# Nanobody substitutions against a 4Fe-4S ferredoxin-type domain

The nanobody covered an acidic surface of its target, a 4Fe-4S ferredoxin-type domain-containing protein. The patch comprised a short helix, a loop rich in glycine and cysteine, and neighbouring strands joined by a turn. All complexes were modelled, and every binding outcome was predicted from those models rather than measured.

Target sequence: MIINYGYTDGSGEYYIVIDTDKCDGCGECVPACPQNVLELAEDDYGDIVVKVRDEVKSKVSYVCLGFNPGCSKNEANCRSVCKHDVISHTW

Starting nanobody: EVQLVESGGGLVQPGGSLTLSCAASGSLSSMYFVAWYRQAPGKKRELVAGINIYGHTTYMDSVKGRFTISRDNAKNSVYLQMNSLRAEDTAVYYCAAGPQPRRRGSPDYWGQGTLVTVSS

The predicted pose of the binder on its target:
Amino acid sequence: MIINYGYTDGSGEYYIVIDTDKCDGCGECVPACPQNVLELAEDDYGDIVVKVRDEVKSKVSYVCLGFNPGCSKNEANCRSVCKHDVISHTW
Amino acid sequence: EVQLVESGGGLVQPGGSLTLSCAASGSLSSMYFVAWYRQAPGKKRELVAGINIYGHTTYMDSVKGRFTISRDNAKNSVYLQMNSLRAEDTAVYYCAAGPQPRRRGSPDYWGQGTLVTVSS
């Protein structure tokens, strides 16, 4: 399932996009985020998948550094540690 | 093919403890998840605890803090430590395993079950 965490406003489109069908629950992306945006959670099937933390989902553009303007500059980030391309950003 | 055999069930008083064991005849290292299910008379079978290939665990709410699942790939076994047992924990407990996440289907392999009775 593709889940979009975020919003669109007058300044831009700010979504963290998670494809849970690709997620095997390894959890490497959680400590790779310097802003602690992500967590592991149980889905409706009892499987462990990554999600955006509930307290972050309404403010992703303020908490997440973004990929292009921020985390792409780091060798280890939530996308580079994921072997299954689970996480993407609209910014 | 994997065959699963449960052991460790029995009669225990409320507040007591039991350790359930699940021995596998094939390699558990290729199984994405291993889990314990239980079924009480007249009720649907329910997921009690699970452990995936990375060691992440899940528990149903009513057993959190009381039950612990663990996996020993070297001994090809899975365990369920059950503490602070209550009457509502009385059920047949099944070990189950599959090569894929549960969202992609039911577990491929099931044991015969072991009865746990919690009664004074």

Numbering is sequential along each chain and follows no antibody scheme. Each round modified the current lead, initially the starting nanobody, and was compared with it.

## Round 1: Y32F

If Y32F were made in CDR1, binding would probably be improved. Y32 had rested against target D24 and hydrogen-bonded to its backbone. Phenylalanine kept the packing without the bond, while binder R103 gained packing against target D21. The hydroxyl therefore seemed dispensable, and this variant became the current lead.

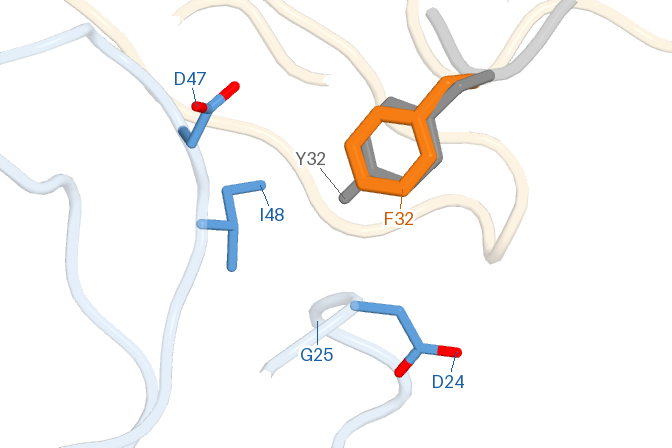
Y32F, with the old side chain gray, the new one orange, and target D24, G25, D47 and I48 blue. Throughout, dashed lines are the polar contacts of just the one model drawn; the text follows the consensus of the predictions, so the two can differ.

## Round 2: F32N and R102N

Incorporating F32N and R102N was predicted to leave affinity about the same. N32 only grazed target D24. In CDR3, N102 lost arginine's salt bridge to target D47 but kept the backbone bond there, and hydrogen-bonded to the backbone of Y45 instead of G46. Binder R103 traded some contact with target D21 for a salt bridge to D43, and binder T58 bonded to the target G46 backbone. Gains may have offset losses, and neither substitution was kept.

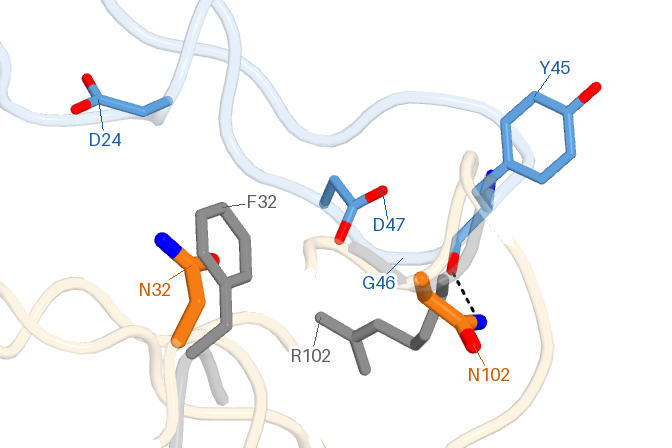
R102N and F32N beside target D24, Y45, G46 and D47.

## Round 3: P101R and R103V

With P101R and R103V in CDR3, predicted binding weakened sharply. P101 had merely brushed target D47, whereas R103 had formed salt bridges to D21 and D47 and hydrogen bonds to the D21 and C23 backbones. The variant could not be placed reliably and was dropped. Losing that network was a plausible cause, though P101R may have contributed.

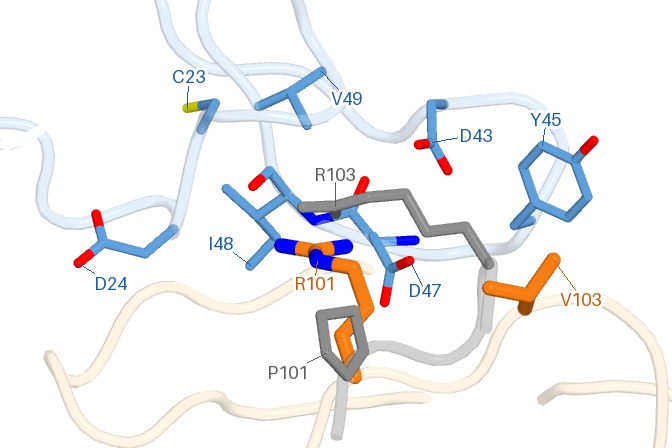
R103V and P101R laid onto the earlier pose, near target C23, Y45 and D47.

## Round 4: T58D and Y59R

The T58D/Y59R mutant was expected to bind far less avidly than the current lead. In CDR2, T58 had lain against target E42 and I48, while Y59 scarcely reached E42. No dependable complex emerged. Aspartate may have been repelled by E42, but its effect could not be separated from that of Y59R.

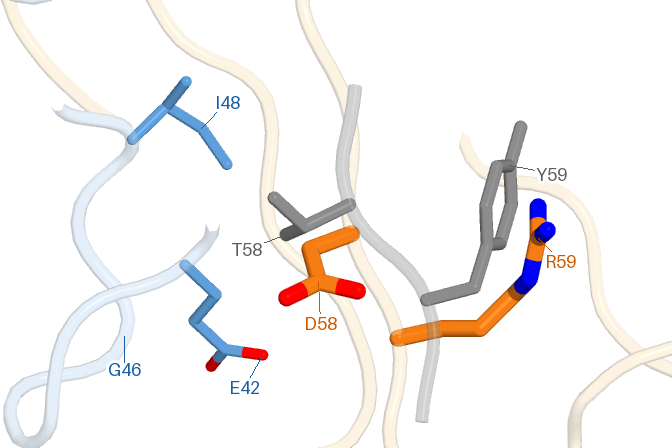
T58D and Y59R beside target E42, G46 and I48.

## Round 5: F32V and R102L

Assessed for binding to the target, the F32V/R102L variant was predicted to bind more strongly than the current lead. V32 gave up steady contact with target D24. L102 lost the salt bridge to target D47, yet kept the backbone hydrogen bond and lay against Y45, G46 and D47. This suggested that packing could stand in for charge at the turn, although neither substitution was tested alone. Both were carried forward.

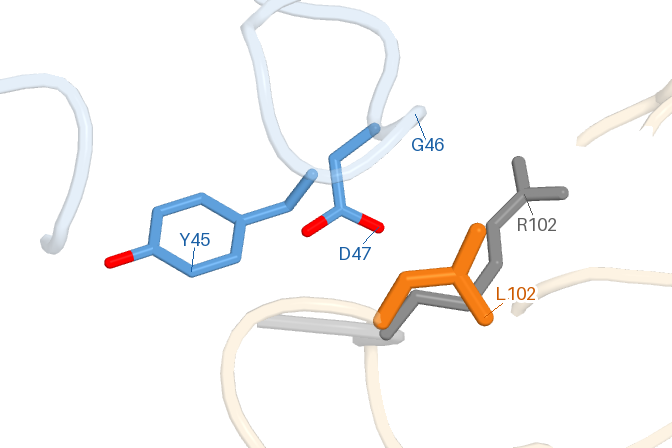
R102L beside target Y45, G46 and D47.

## Round 6: H56M and P101H

For the H56M/P101H variant, we expected much weaker binding than the current lead's. H56 in CDR2 had hydrogen-bonded to the target C26 backbone and leaned on L40 and I48, while P101 was peripheral. Methionine cannot donate that bond, which may have mattered, but the variant's placement was too uncertain to assign a cause.

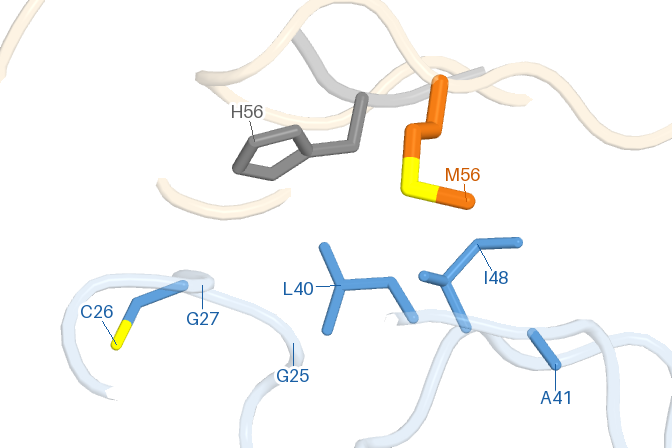
H56M beside target C26, L40 and I48.

## Round 7: L102T and R103V

If L102T and R103V were made, binding would probably be severely compromised. L102 had covered the target's Y45 turn, and R103 had linked target D47 to the D21 and C23 backbones. Modelling found no convincing arrangement, perhaps because these shorter side chains could not span the same surface.

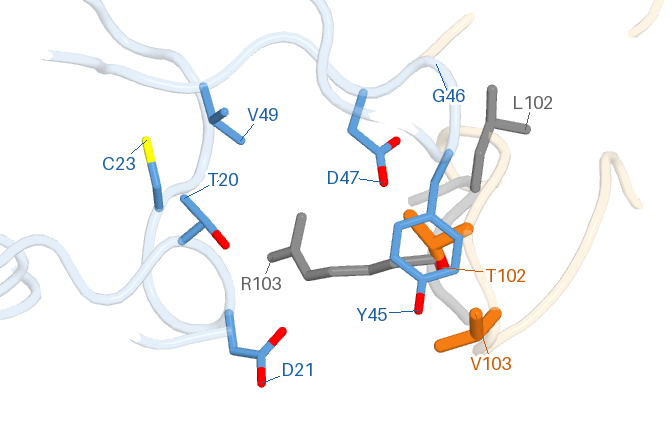
R103V and L102T laid onto the earlier pose, near target D21, C23, Y45 and D47.

## Round 8: T58R and R103Y

Incorporating T58R and R103Y was predicted to reduce affinity greatly. T58 had sat against target E42, where arginine might seem a natural partner, but no reliable complex supported such a pairing. Tyrosine also lacks the charge that R103 had offered target D47. Either change could have been responsible.

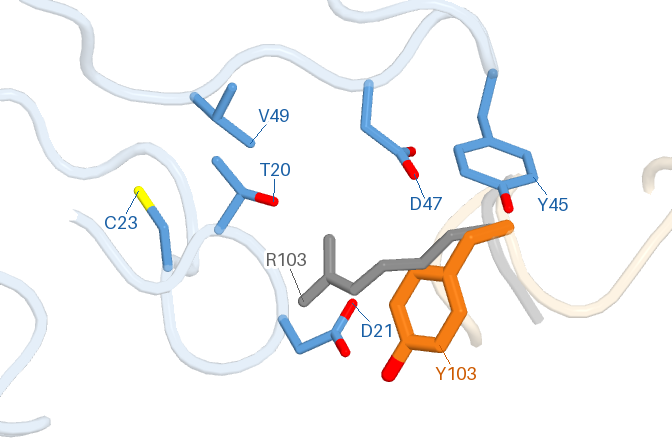
R103Y laid onto the earlier pose, near target D21, C23, Y45 and D47.

## Round 9: H56I and T58V

With H56I and T58V, modelled binding weakened. I56 still met target L40 and I48, and V58 still met E42 and I48, but histidine's hydrogen bond to the target C26 backbone was gone. Nonpolar packing apparently did not replace what the polar pair had supplied, and the current lead stayed.

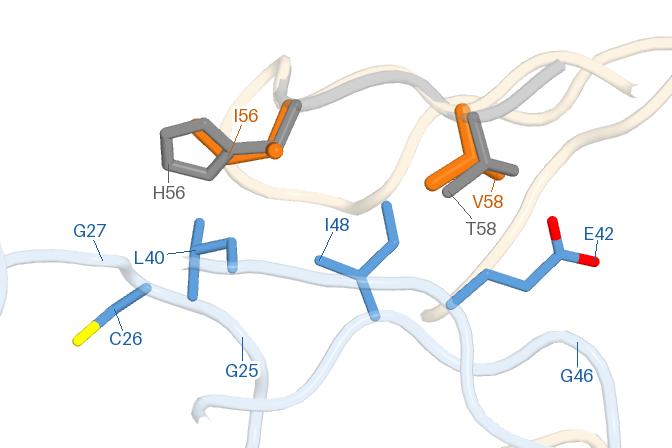
H56I and T58V beside target C26, L40, E42 and I48.

## Round 10: L102Y

The L102Y mutant was expected to bind much less avidly than the current lead. Leucine had fitted against target Y45, G46 and D47, whereas the tyrosine variant had no well-defined binding mode. As the only change, tyrosine accounted for the loss, possibly because its rigid ring fitted the turn poorly.

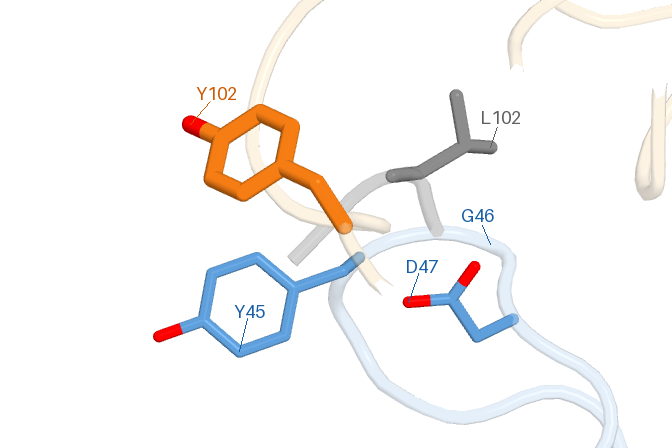
L102Y laid onto the earlier pose, near target Y45, G46 and D47.

## Round 11: T58L and P101S

When the T58L/P101S variant was assessed, its computed binding was far weaker than the current lead's. T58 had contacted target E42 and I48, and P101 had skimmed D47, but the new contacts could not be established. Leucine may have crowded the strands, or losing proline may have loosened CDR3.

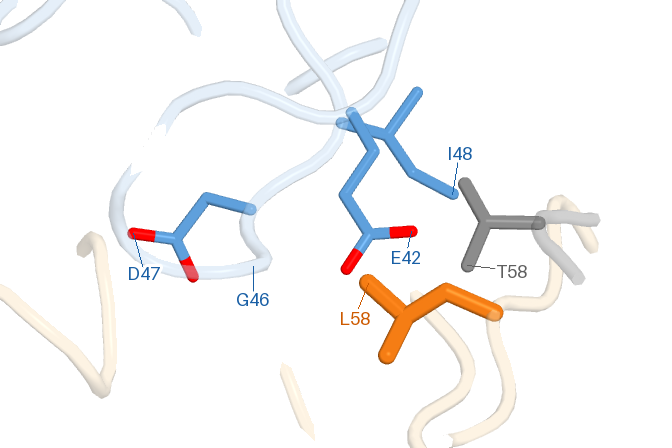
T58L beside target E42, G46, D47 and I48.

## Round 12: T58I and L102I

For the T58I/L102I variant, we expected binding to fall well below the current lead's. No trustworthy model showed what became of the packing against target E42 and I48 or the Y45 turn. Isoleucine is larger than threonine and branches closer to the backbone than leucine, so shape could have mattered at either site.

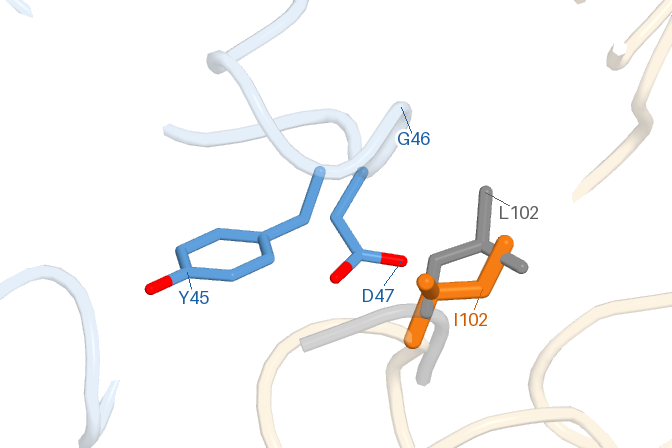
L102I beside target Y45, G46 and D47.

## Round 13: N52W

If N52W were made in CDR2, binding would probably be badly compromised. N52 had hydrogen-bonded to the target G25 backbone while touching I48, connecting loop and strand. The variant could not be positioned with confidence, and tryptophan was likely too bulky for this spot.

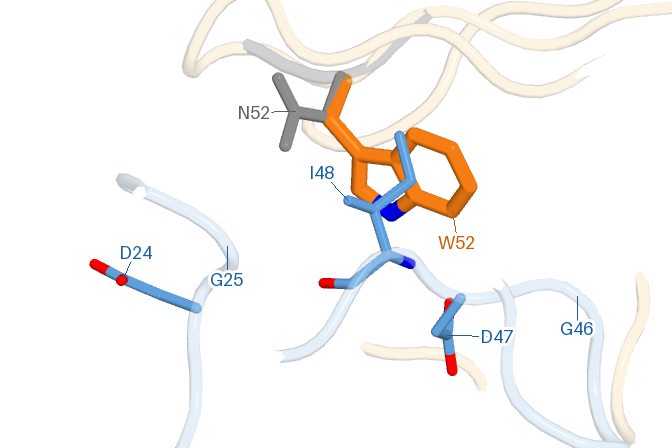
N52W laid onto the earlier pose, near target D24, G25 and I48.

## Round 14: F33Y and L102I

Incorporating F33Y and L102I was predicted to reduce affinity steeply. F33 in CDR1 had lightly touched target G46 and I48, and tyrosine added a hydrogen bond to the G46 backbone. I102 retained leucine's contacts with the turn. The contacts did not explain the loss.

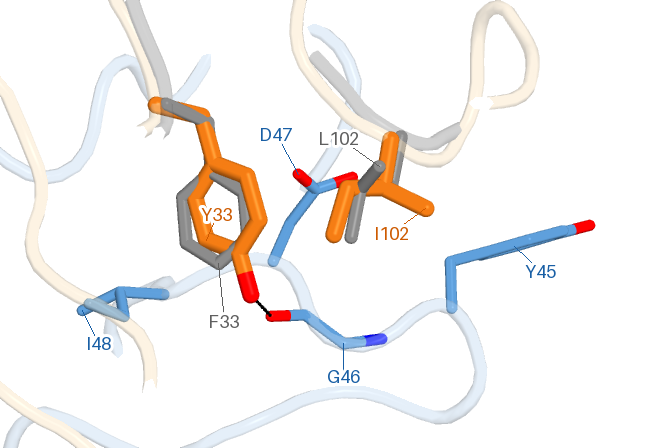
L102I and F33Y beside target Y45, G46, D47 and I48.

## Round 15: T57E and L102D

With T57E and L102D, predicted binding weakened drastically. T57 in CDR2 had hardly reached target I48, while L102 had lain directly against D47. The variant had no credible placement. Both substitutions brought negative charge toward an acidic surface, making repulsion a reasonable inference.

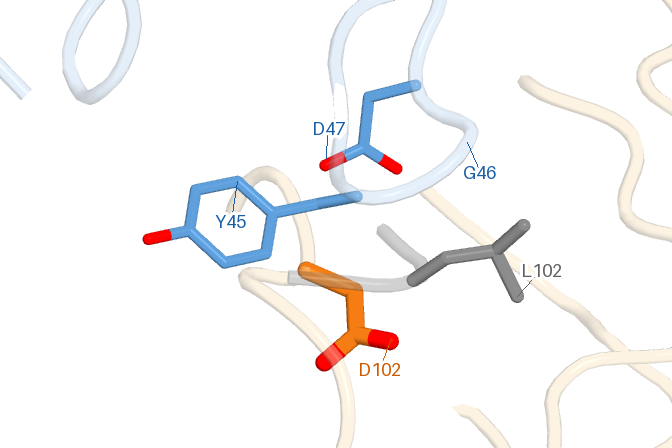
L102D beside target Y45, G46 and D47.

## Round 16: R103N

The R103N mutant was expected to bind far less avidly than the current lead. Arginine had bonded to the target D21 and C23 backbones, rested on Y45 and paired with D47. With asparagine, no reliable complex was obtained. This substitution isolated the importance of R103 and suggested that polarity without its reach and charge was insufficient.

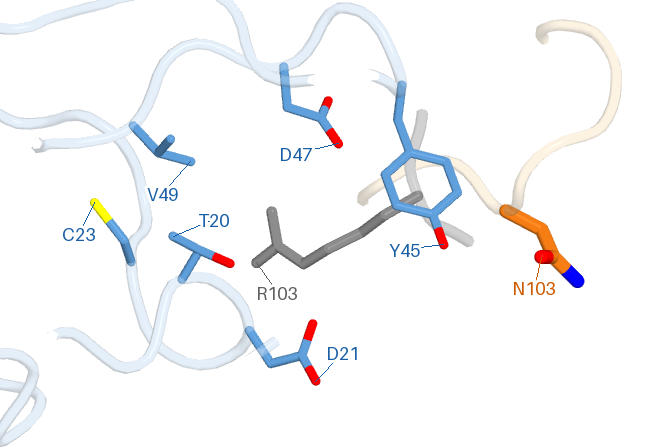
R103N laid onto the earlier pose, near target D21, C23, Y45 and D47.

## Round 17: H56T and T58L

Assessed against the target, the H56T/T58L variant was predicted to bind much less strongly than the current lead. Packing against target L40, E42 and I48 persisted, but T56 did not reproduce the bond to the target C26 backbone. That loss, extra bulk at binder position 58, or both may have been the cause.

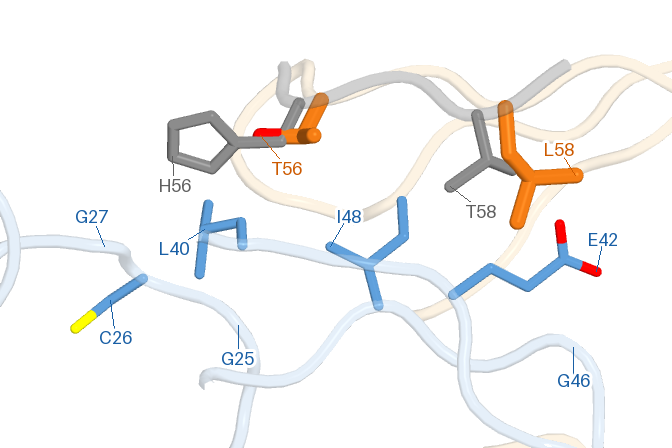
H56T and T58L beside target C26, L40, E42 and I48.

## Round 18: T58S and P99R

For the T58S/P99R variant, we expected stronger binding than the current lead's. Serine met target E42 and I48 as threonine had, and CDR3 position 99 made no persistent target contact before or after. The contacts thus left the gain unexplained, although a smaller residue at 58 or longer-range attraction between R99 and the acidic target might have helped. Both substitutions were carried forward.

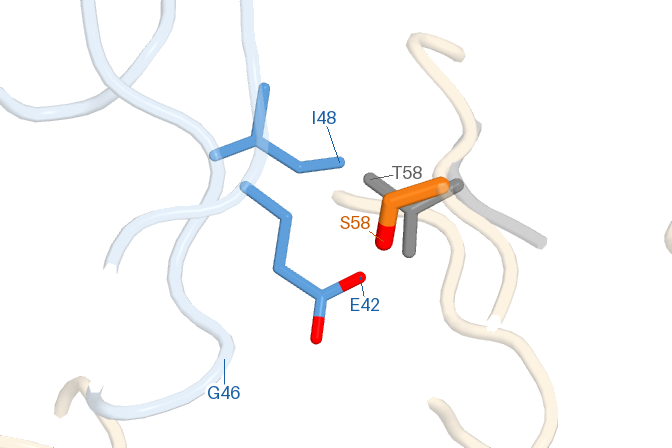
T58S beside target E42, G46 and I48.

## Round 19: H56L and R103W

If H56L and R103W were made, binding would probably be greatly compromised. Leucine could not supply histidine's bond to the target C26 backbone, nor tryptophan arginine's salt bridges to D21 and D47. Either loss might explain why no convincing complex appeared, and the current lead was retained.

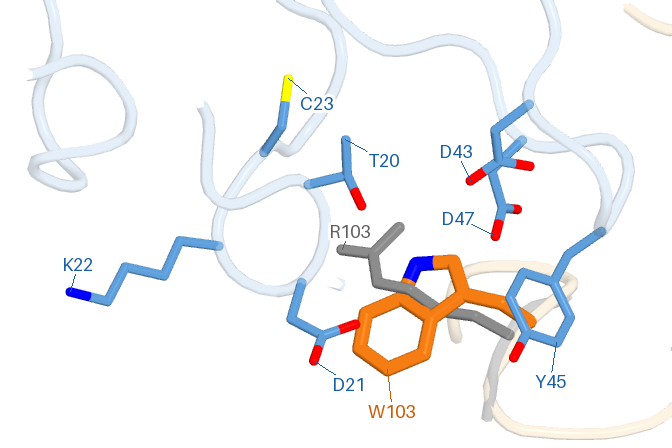
R103W laid onto the earlier pose, near target D21, C23, Y45 and D47.

## The overall lead: Y32V, T58S, P99R and R102L

The round 18 variant ranked highest. Its predicted binding was far better than the starting nanobody's, and its interface was modelled with moderate confidence.

Final sequence: EVQLVESGGGLVQPGGSLTLSCAASGSLSSMVFVAWYRQAPGKKRELVAGINIYGHTSYMDSVKGRFTISRDNAKNSVYLQMNSLRAEDTAVYYCAAGRQPLRRGSPDYWGQGTLVTVSS

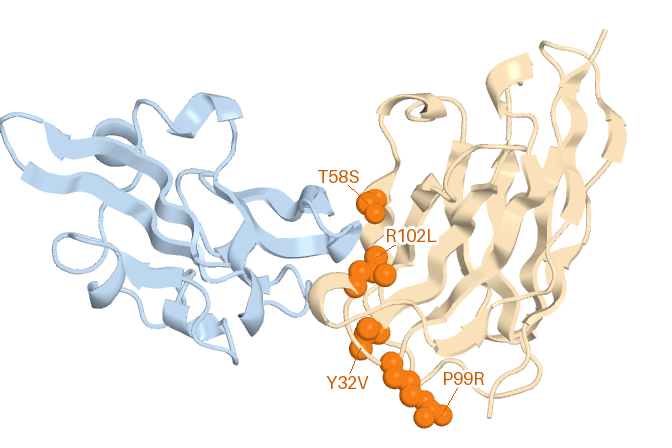
The whole final complex, with the target pale blue, the binder pale orange and side chains differing from the start as orange spheres.

## What this target wants from a binder

The predictions favored an interface carried by CDR2 and CDR3, with framework L47 also touching target G46. At binder position 103 they favored arginine, long and charged enough to join target D21 and D47 while bonding to nearby backbone. At 102, the best designs laid leucine against the Y45 turn, and positive charge appeared optional.

In CDR2, the preferred residues combined hydrogen bonding with packing: compact N52 at the target G25 backbone, H56 at the C26 backbone, and Y54, which was never varied, at D24. Binder position 58 did best with small, hydroxyl-bearing serine or threonine. In CDR1, position 32 did not need an aromatic ring.

Single substitutions argued against tryptophan at 52, tyrosine at 102 and asparagine at 103, and every other variant lacking R103 also fared far worse. On the less certain evidence of paired substitutions, the predictions also favored keeping H56 and P101, and avoiding larger or nonpolar residues at 58, isoleucine or threonine at 102, and added negative charge facing this acidic surface.